Client: My target is the [ribosomal protein bS18]-alanine N-acetyltransferase from Micrococcaceae: MSFVLRDLAYEDIETIGTLENELFPTDAWPLELFYSEFFQPDTRRYIVVEVDGRIVGYAGLMVIDTTADIQTIGVLPRFEGQGMGRAMLTELLGEARRRGAASVMLEVRADNPRAQELYTRYGFRKIHIRKKYYRDGVDAWVMQLVLSAESGEVS

My starting design is an 89-residue minibinder: MEEIFQFFFKVFEEYVPGYSEKQAFRFIKKVYRNKALYLKKNPEMKAEAVKFLEDMLNLYIEAQGEDINKSILDEIKELVELLKKVGDN

The two are predicted to dock like this:
């Protein structure tokens, strides 16, 4: 399936809020947080994935000092398995390196082995568990990727 | 930057009673990260920044009541302690 990555635009934010409620119905960010993220480009980068001009996924990165966080990453279920999540992750990890991050952090549900396997293949390792973190009582795995200065590439 | 922090506080105060642990913690952590960055250029504002984060912690404690997640509470307390140390040395 053909898809395009691009930066999040101001006009996309309400669409992203709708997707957030669909992808993360029990733990969705309020729309106001997406607006605040958009207005902090010095420490943030948000991207969207489009299929036939429609946004079907998005991801966000925060880099402060030497620590980066993948703050959100999601693709609509019927568009999964087509490399879109990987493409967004690869792009944001490259951005983290360009901004000088030494490590990248993310959170993933303990009951989501597909996402856990993807992150493990990228070199992320579980370093911590946040107990009963999600509204339905599921734990979060906190995963970390240590970035190598010379390798530069993750994908 | 001060305007964005007042925006954060108002949003948090309005919504924290209904937040999951993820929503509350992620919100507080974002504020911590932004405040820590802000203090690099505004070190004289440390006491005010710490009070701001402590006020958010107190709102979280009040909203959670007796069912508070002690592990998450401890992580938030650690963020407050880390903010007190920004710029030390």
């Amino acid at each position: 399936m053909s898809f395009v990555l691009r930066d999040l635009a101001y006009e996309d934010i309400e669409t992203i809020g709708t997707l957030e409620n669909e992808l993360f119905p029990t733990d969705a960010w309020p729309l106001e947080l997406f607006y605040s993220e958009f207005f902090q480009p010095d420490t943030r980068r948000y991207i969207v994935v489009e299929v036939d001009g429609r946004i079907v996924g998005y991801a966000g990165l925060m880099v402060i000092d030497t620590t980066a966080d993948i703050q959100t990453i999601g693709v609509l279920p019927r568009f999964e398995g087509q490399g879109m999540g990987r493409a967004m992750l690869t792009e944001l990890l490259g951005e983290a390196r360009r901004r000088g991050a030494a490590s990248v952090m993310l959170e993933v549900r303990a009951d989501n082995p597909r996402a856990q396997e993807l992150y493990t293949r990228y070199g992320f390792r579980k370093i911590h568990i946040r107990k009963k973190y999600y509204r339905d009582g599921v734990d979060a795995w906190v995963m970390q990727l240590v970035l190598s200065a010379e390798s530069g590439e993750v994908s | 930057m001060e305007e964005i922090f007042q925006f954060f506080f108002k949003v948090f105060e309005e919504y924290v009673p209904g937040y999951s642990e993820k929503q509350a913690f992620r919100f507080i952590k974002k504020v911590y990260r932004n405040k820590a960055l802000y203090l690099k250029k505004n070190p004289e504002m440390k006491a005010e920044a710490v009070k701001f984060l402590e006020d958010m912690l107190n709102l979280y404690i009040e909203a959670q009541g007796e069912d508070i997640n002690k592990s998450i509470l401890d992580e938030i307390k650690e963020l407050v302690e880390l903010l007190k140390k920004v710029g030390d040395n």

Where do they meet?

Consultant: The binder's second helix runs from target loops bearing Asp27 and Tyr133, past Trp29, to a strand carrying Ile64. Its first and fourth helices add flanking contacts. All structures and binding effects here are computed estimates, untested by experiment.

Client: Binder Glu21 rests against target Tyr133. Sort E21S into one of three bins: stronger binder, weaker binder, or no change.

Consultant: Stronger, by prediction, so it becomes the running best. Ser21 keeps that contact, and may suit the start of the helix better.

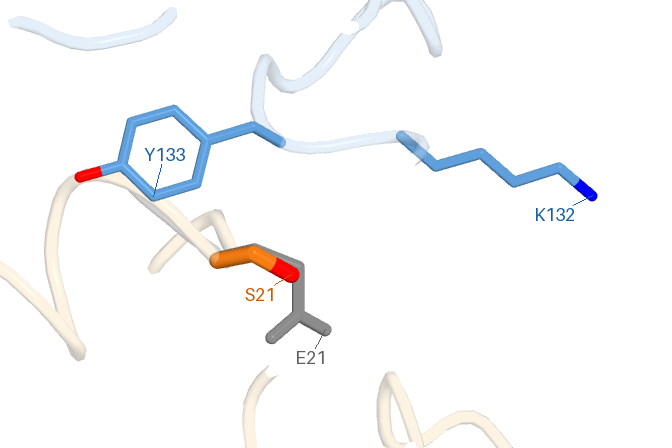
E21S beside target Lys132 and Tyr133, with the old side chain gray, the new one orange and target residues blue. In every panel, a dashed line is a polar contact in that particular model; a bond that most other predictions lack is treated as absent in the text.

Client: Binder Phe8 touches target Leu33 and Ser36, while binder Lys30 touches target Trp29 and Leu33 and pairs with Glu37. Real talk, is F8A with K30V bad news?

Consultant: No, good news: predicted binding rises, and both carry forward. Ala8 has no lasting contact, and Val30 keeps only target Trp29. A compact hydrophobic group may suit that ring, but neither change can be credited alone.

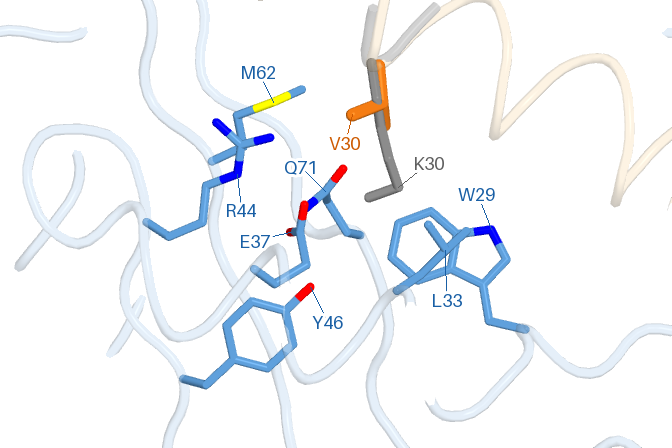
K30V among target Trp29, Leu33 and Glu37.

Client: Binder Phe27 lies against target Leu33. Would you expect F27I to loosen the hold?

Consultant: No, the modeled hold is about the same, and the running best stands. Ile27 still reaches target Leu33, so that contact apparently needs no ring.

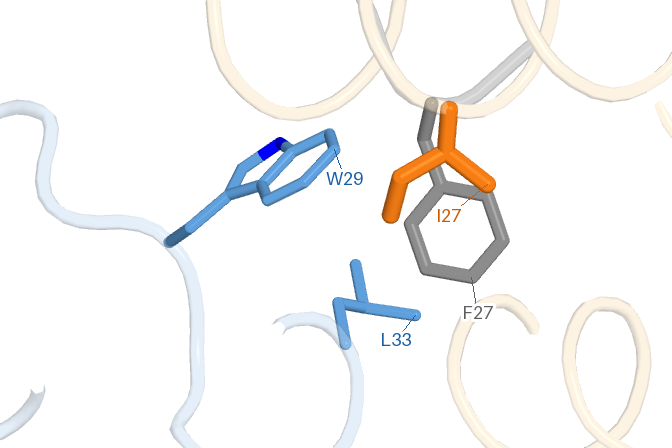
F27I near target Trp29 and Leu33.

Client: Binder Lys40 forms a salt bridge with target Asp65. If we introduce K40R, should we expect improvement?

Consultant: No, expect no meaningful difference, so Lys40 stays. Arginine makes the same bridge, and either positive group seems to serve.

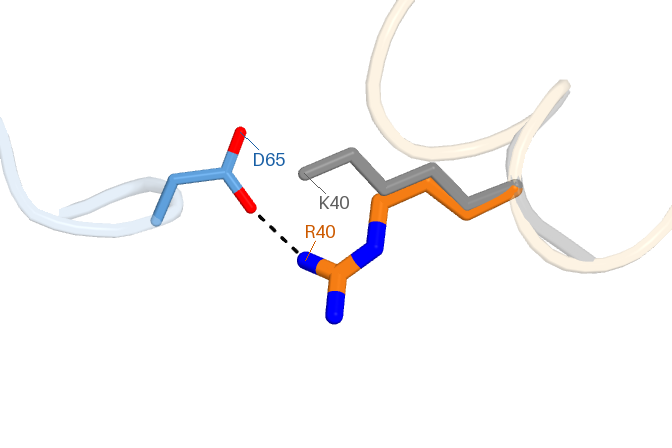
K40R beside target Asp65.

Client: Binder Tyr19 grazes target Pro30 and Arg135. Binder Glu75 hydrogen-bonds to target His128 and pairs with Arg130. Is the Y19E plus E75R variant predicted to be the better binder?

Consultant: No, predicted far worse, and both are dropped. No reliable bound arrangement emerges, so the new contacts are unknown. Arg75 might repel target Arg130, though the change at 19 could also matter.

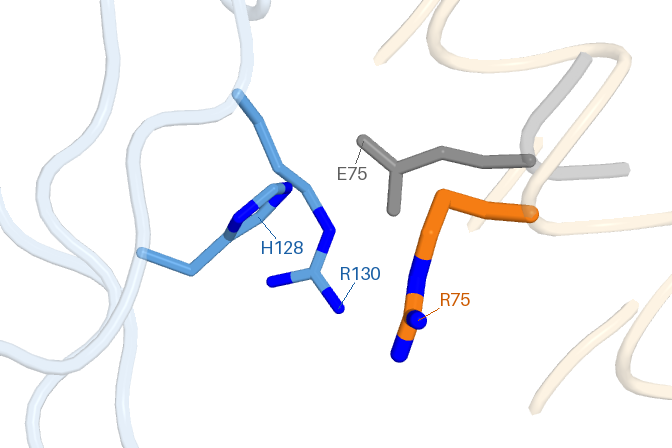
E75R with target His128 and Arg130.

Client: Binder Leu37 sits against target Ile64. Which bin for L37V: stronger, weaker or unchanged?

Consultant: Much weaker in the prediction, so Leu37 stays. Val37 still touches target Ile64, but binder Val30 loses target Trp29, while binder Lys29 gains a bridge to target Glu107. The shorter, beta-branched side chain may seat the helix less well.

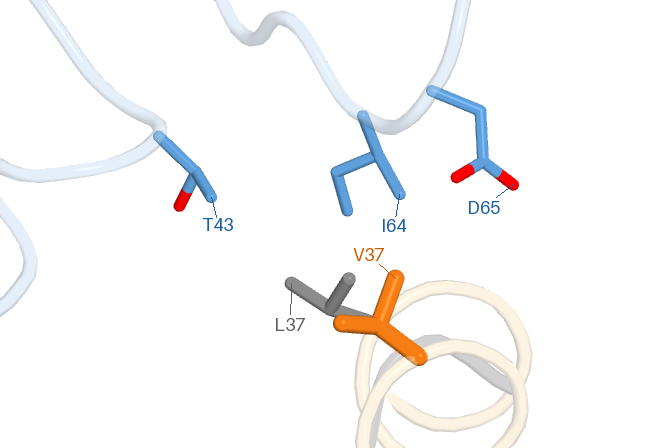
L37V near target Thr43, Ile64 and Asp65.

Client: Binder Tyr15 touches target Pro30 and hydrogen-bonds to Glu32. Binder Ser20 hydrogen-bonds to target Asp27 and touches Arg135. Would Y15H with S20D loosen the hold?

Consultant: Yes, the predicted hold loosens greatly, and neither is kept. His15 has no stable contact, Asp20 bridges to target Arg135 but loses Asp27, and the binder shifts. Either lost hydrogen bond could contribute.

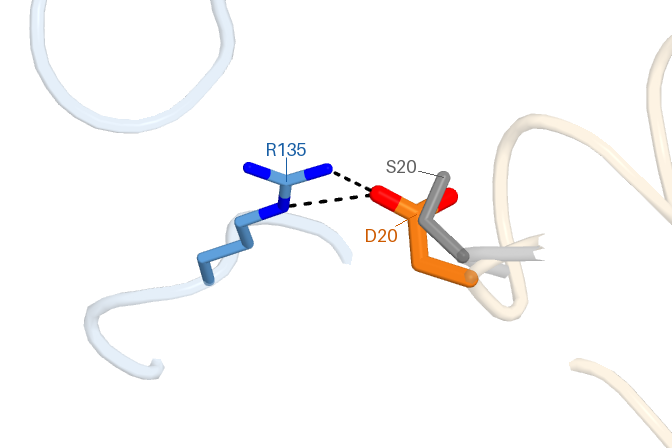
S20D beside target Arg135, with the old binder overlaid on the new pose.

Client: Binder Ile72, in the fourth helix, nestles against target Arg130 and Tyr133. Should we expect I72Y to improve things?

Consultant: No, expect a steep decline, so Ile72 stays. The binder's placement becomes too uncertain to read contacts from. Tyrosine may be too bulky there.

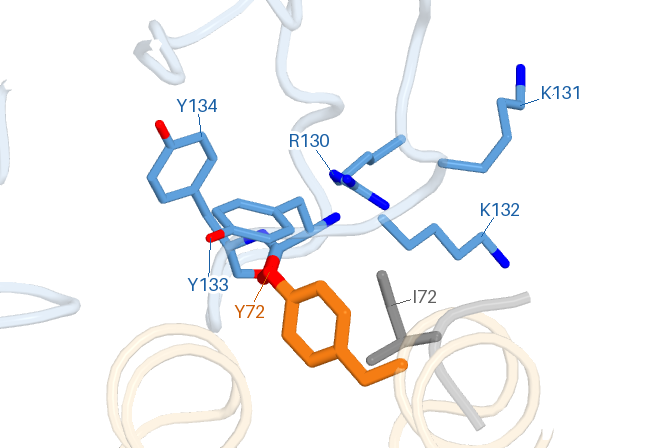
I72Y with target Arg130 through Tyr134.

Client: Binder Asn34 hydrogen-bonds to target Gln40 and Arg44. Is N34D predicted to bind better?

Consultant: No, predicted comparable, and it is not kept. Asp34 forms a salt bridge with target Arg44 but loses Gln40, plausibly an even trade.

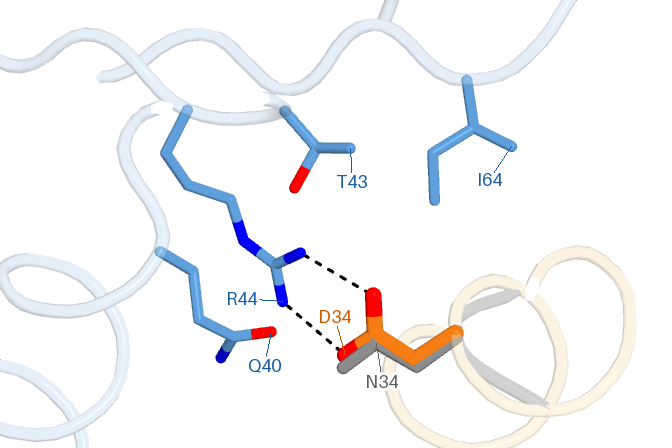
N34D near target Gln40 and Arg44.

Client: Binder Lys22 contacts target Asp27, Tyr133 and Tyr134, with a backbone-to-backbone hydrogen bond to Tyr133. Is K22N stronger, weaker or no different?

Consultant: No different, as modeled, so Lys22 stays. Asn22 retains those contacts and adds a hydrogen bond to target Tyr133, while binder Val30 loses target Trp29. The backbone bond may matter more than the charge.

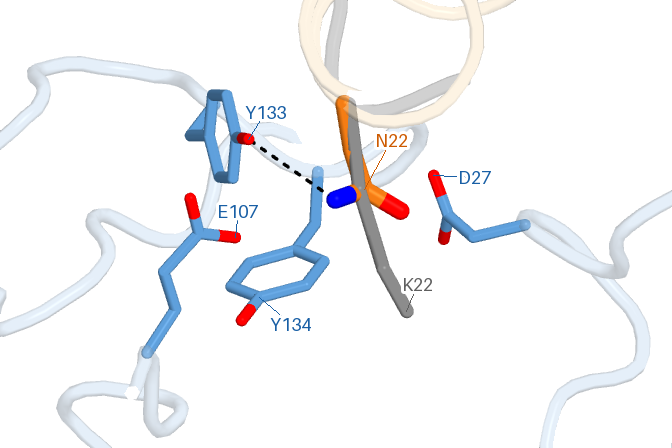
K22N among target Asp27, Tyr133 and Tyr134.

Client: Binder Ser71 only brushes target Lys131. Frankly, is S71D bad news?

Consultant: No, the prediction is neutral, and Ser71 remains. Asp71 also makes only glancing contact, probably too little for its charge to help.

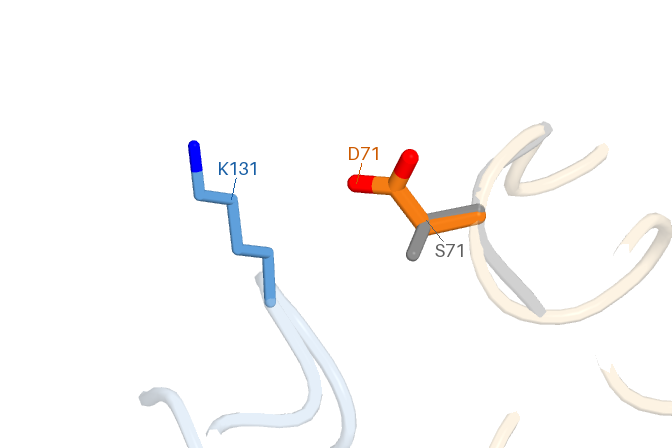
S71D beside target Lys131.

Client: Back to binder Phe27, against target Leu33. Would you expect F27T to loosen the hold?

Consultant: No, it is predicted to tighten it, and this design becomes the running best. Thr27 gives up target Leu33 for a hydrogen bond to Trp29. Binder Tyr19 and Gln23 also settle against target Pro30 and Ala28, respectively. Since isoleucine is neutral here, the hydroxyl or the smaller size probably helps, rather than branching alone.

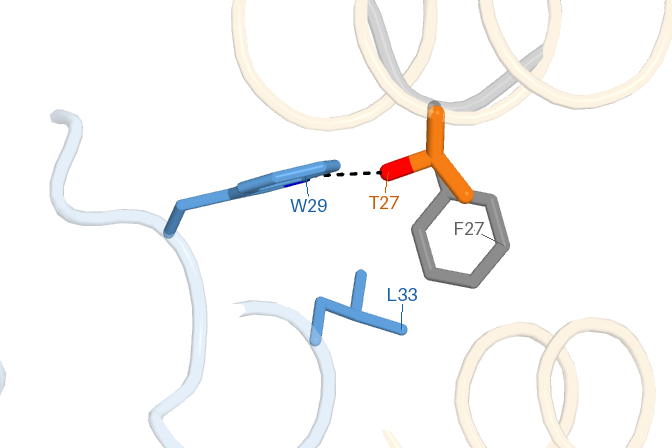
F27T near target Trp29 and Leu33.

Client: Binder Ser20, in a loop, bonds to target Asp27 and touches Arg135. If we introduce S20H, should the binder improve?

Consultant: No, expect a large decline, so Ser20 stays. His20 bonds to the backbone of target Tyr133 and touches Tyr134 and Arg135, but loses Asp27. Aspartate here loses that partner too, suggesting serine's small hydroxyl fits especially well.

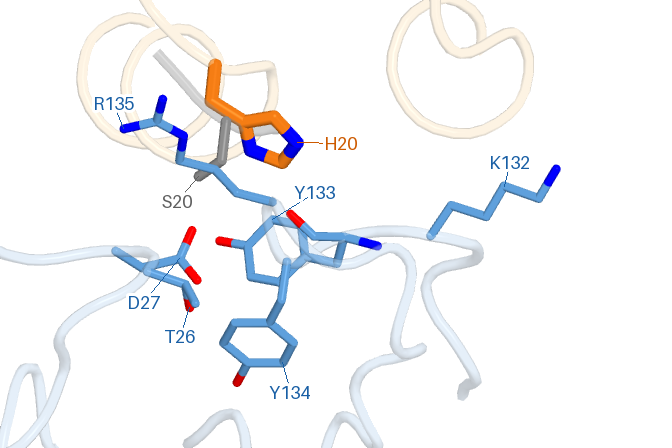
S20H among target Asp27, Tyr133, Tyr134 and Arg135.

Client: Binder Arg26 now pairs with target Glu20 and leans on Trp29 and Gln71. Is R26K predicted to be the better binder?

Consultant: No, predicted comparable, leaving Arg26 in place. Lys26 loses the salt bridge but keeps target Trp29 and bonds to the backbone of Gln71, which may compensate.

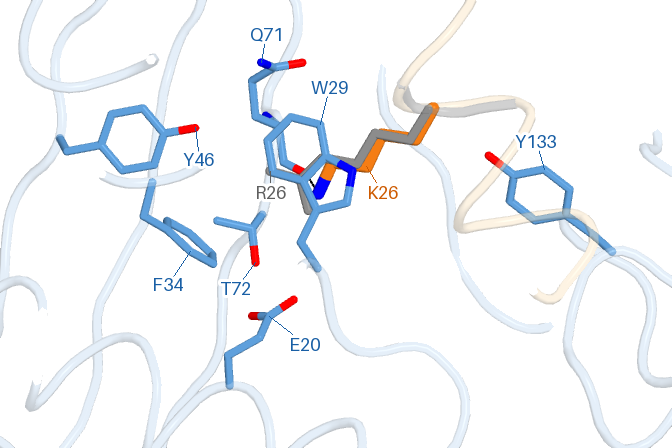
R26K with target Glu20, Trp29 and Gln71.

Client: Binder Phe7 touches target Glu32 and Ser36. Binder Lys29 pairs with target Asp69 but lies near the target's like-charged Arg130. Which bin for F7I with K29L?

Consultant: No change in predicted binding, and neither is kept. Both new side chains only skim the target, while binder Arg26 switches its bridge from target Glu20 to Asp69. Relief of repulsion may offset the lost contacts.

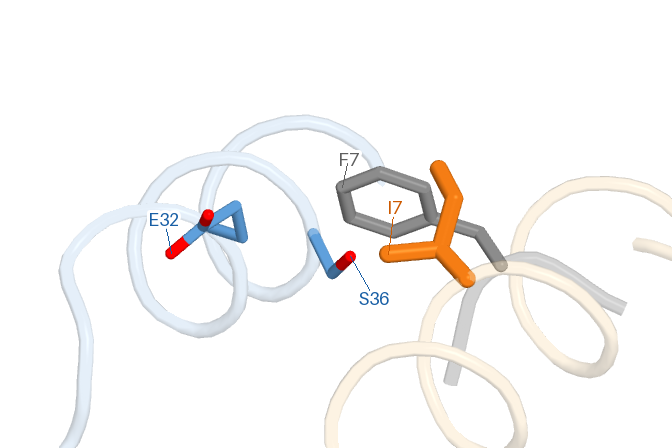
F7I beside target Glu32 and Ser36.

Client: Binder Tyr19 rests on target Pro30, and binder Glu75 holds target His128 and Arg130. Real talk, is Y19T with E75Y bad news?

Consultant: Yes, predicted binding suffers badly, and both are dropped. Thr19 has no persistent contact. Tyr75 touches target Arg130 and bonds to the backbone of Lys131, but loses the salt bridge and the His128 bond. Those losses may explain it, though positions 19 and 75 again change together.

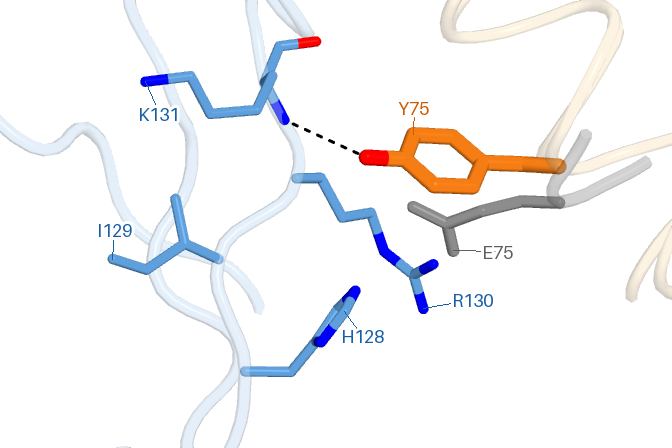
E75Y near target His128, Arg130 and Lys131.

Client: Binder Lys40 still pairs with target Asp65. Would K40N loosen the hold?

Consultant: No, the expected hold is essentially unchanged, and Lys40 stays. Asn40 hardly reaches target Asp65. With arginine also neutral, that bridge looks dispensable.

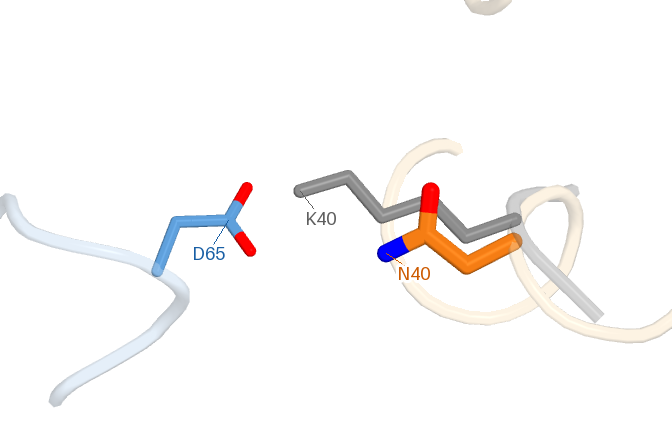
K40N beside target Asp65.

Client: Which design is best overall?

Consultant: The one carrying F8A, E21S, F27T and K30V, predicted to bind far better than the start: MEEIFQFAFKVFEEYVPGYSSKQAFRTIKVVYRNKALYLKKNPEMKAEAVKFLEDMLNLYIEAQGEDINKSILDEIKELVELLKKVGDN

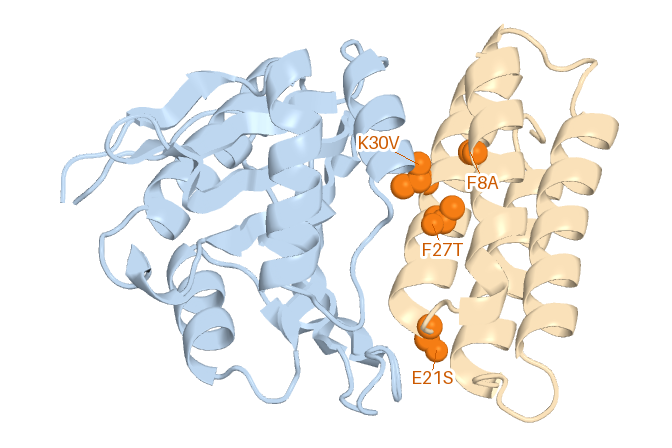
The final complex, with the target pale blue, the binder pale orange and side chains that differ from the start as orange spheres.

Client: So what does this target want from a binder?

Consultant: The predictions favor compact side chains at several points on the binder's second helix: serine at 21 beside target Tyr133, and threonine at 27 bonding to target Trp29. Valine at 30 meets that same ring, though its benefit is seen only together with alanine at 8.

They also favor keeping binder Ser20 for target Asp27, binder Leu37 for target Ile64, and binder Ile72 for target Arg130 and Tyr133. Binder Tyr19 and Glu75 are best retained together, the ring against target Pro30 and the acid against target His128 and Arg130.

Binder positions 22, 26, 34, 40 and 71 tolerate the changes tried, as do 7 and 29 jointly. The predictions argue against bulky rings at 20 or 72, shortening 37 to valine, and assuming that an added salt bridge will help.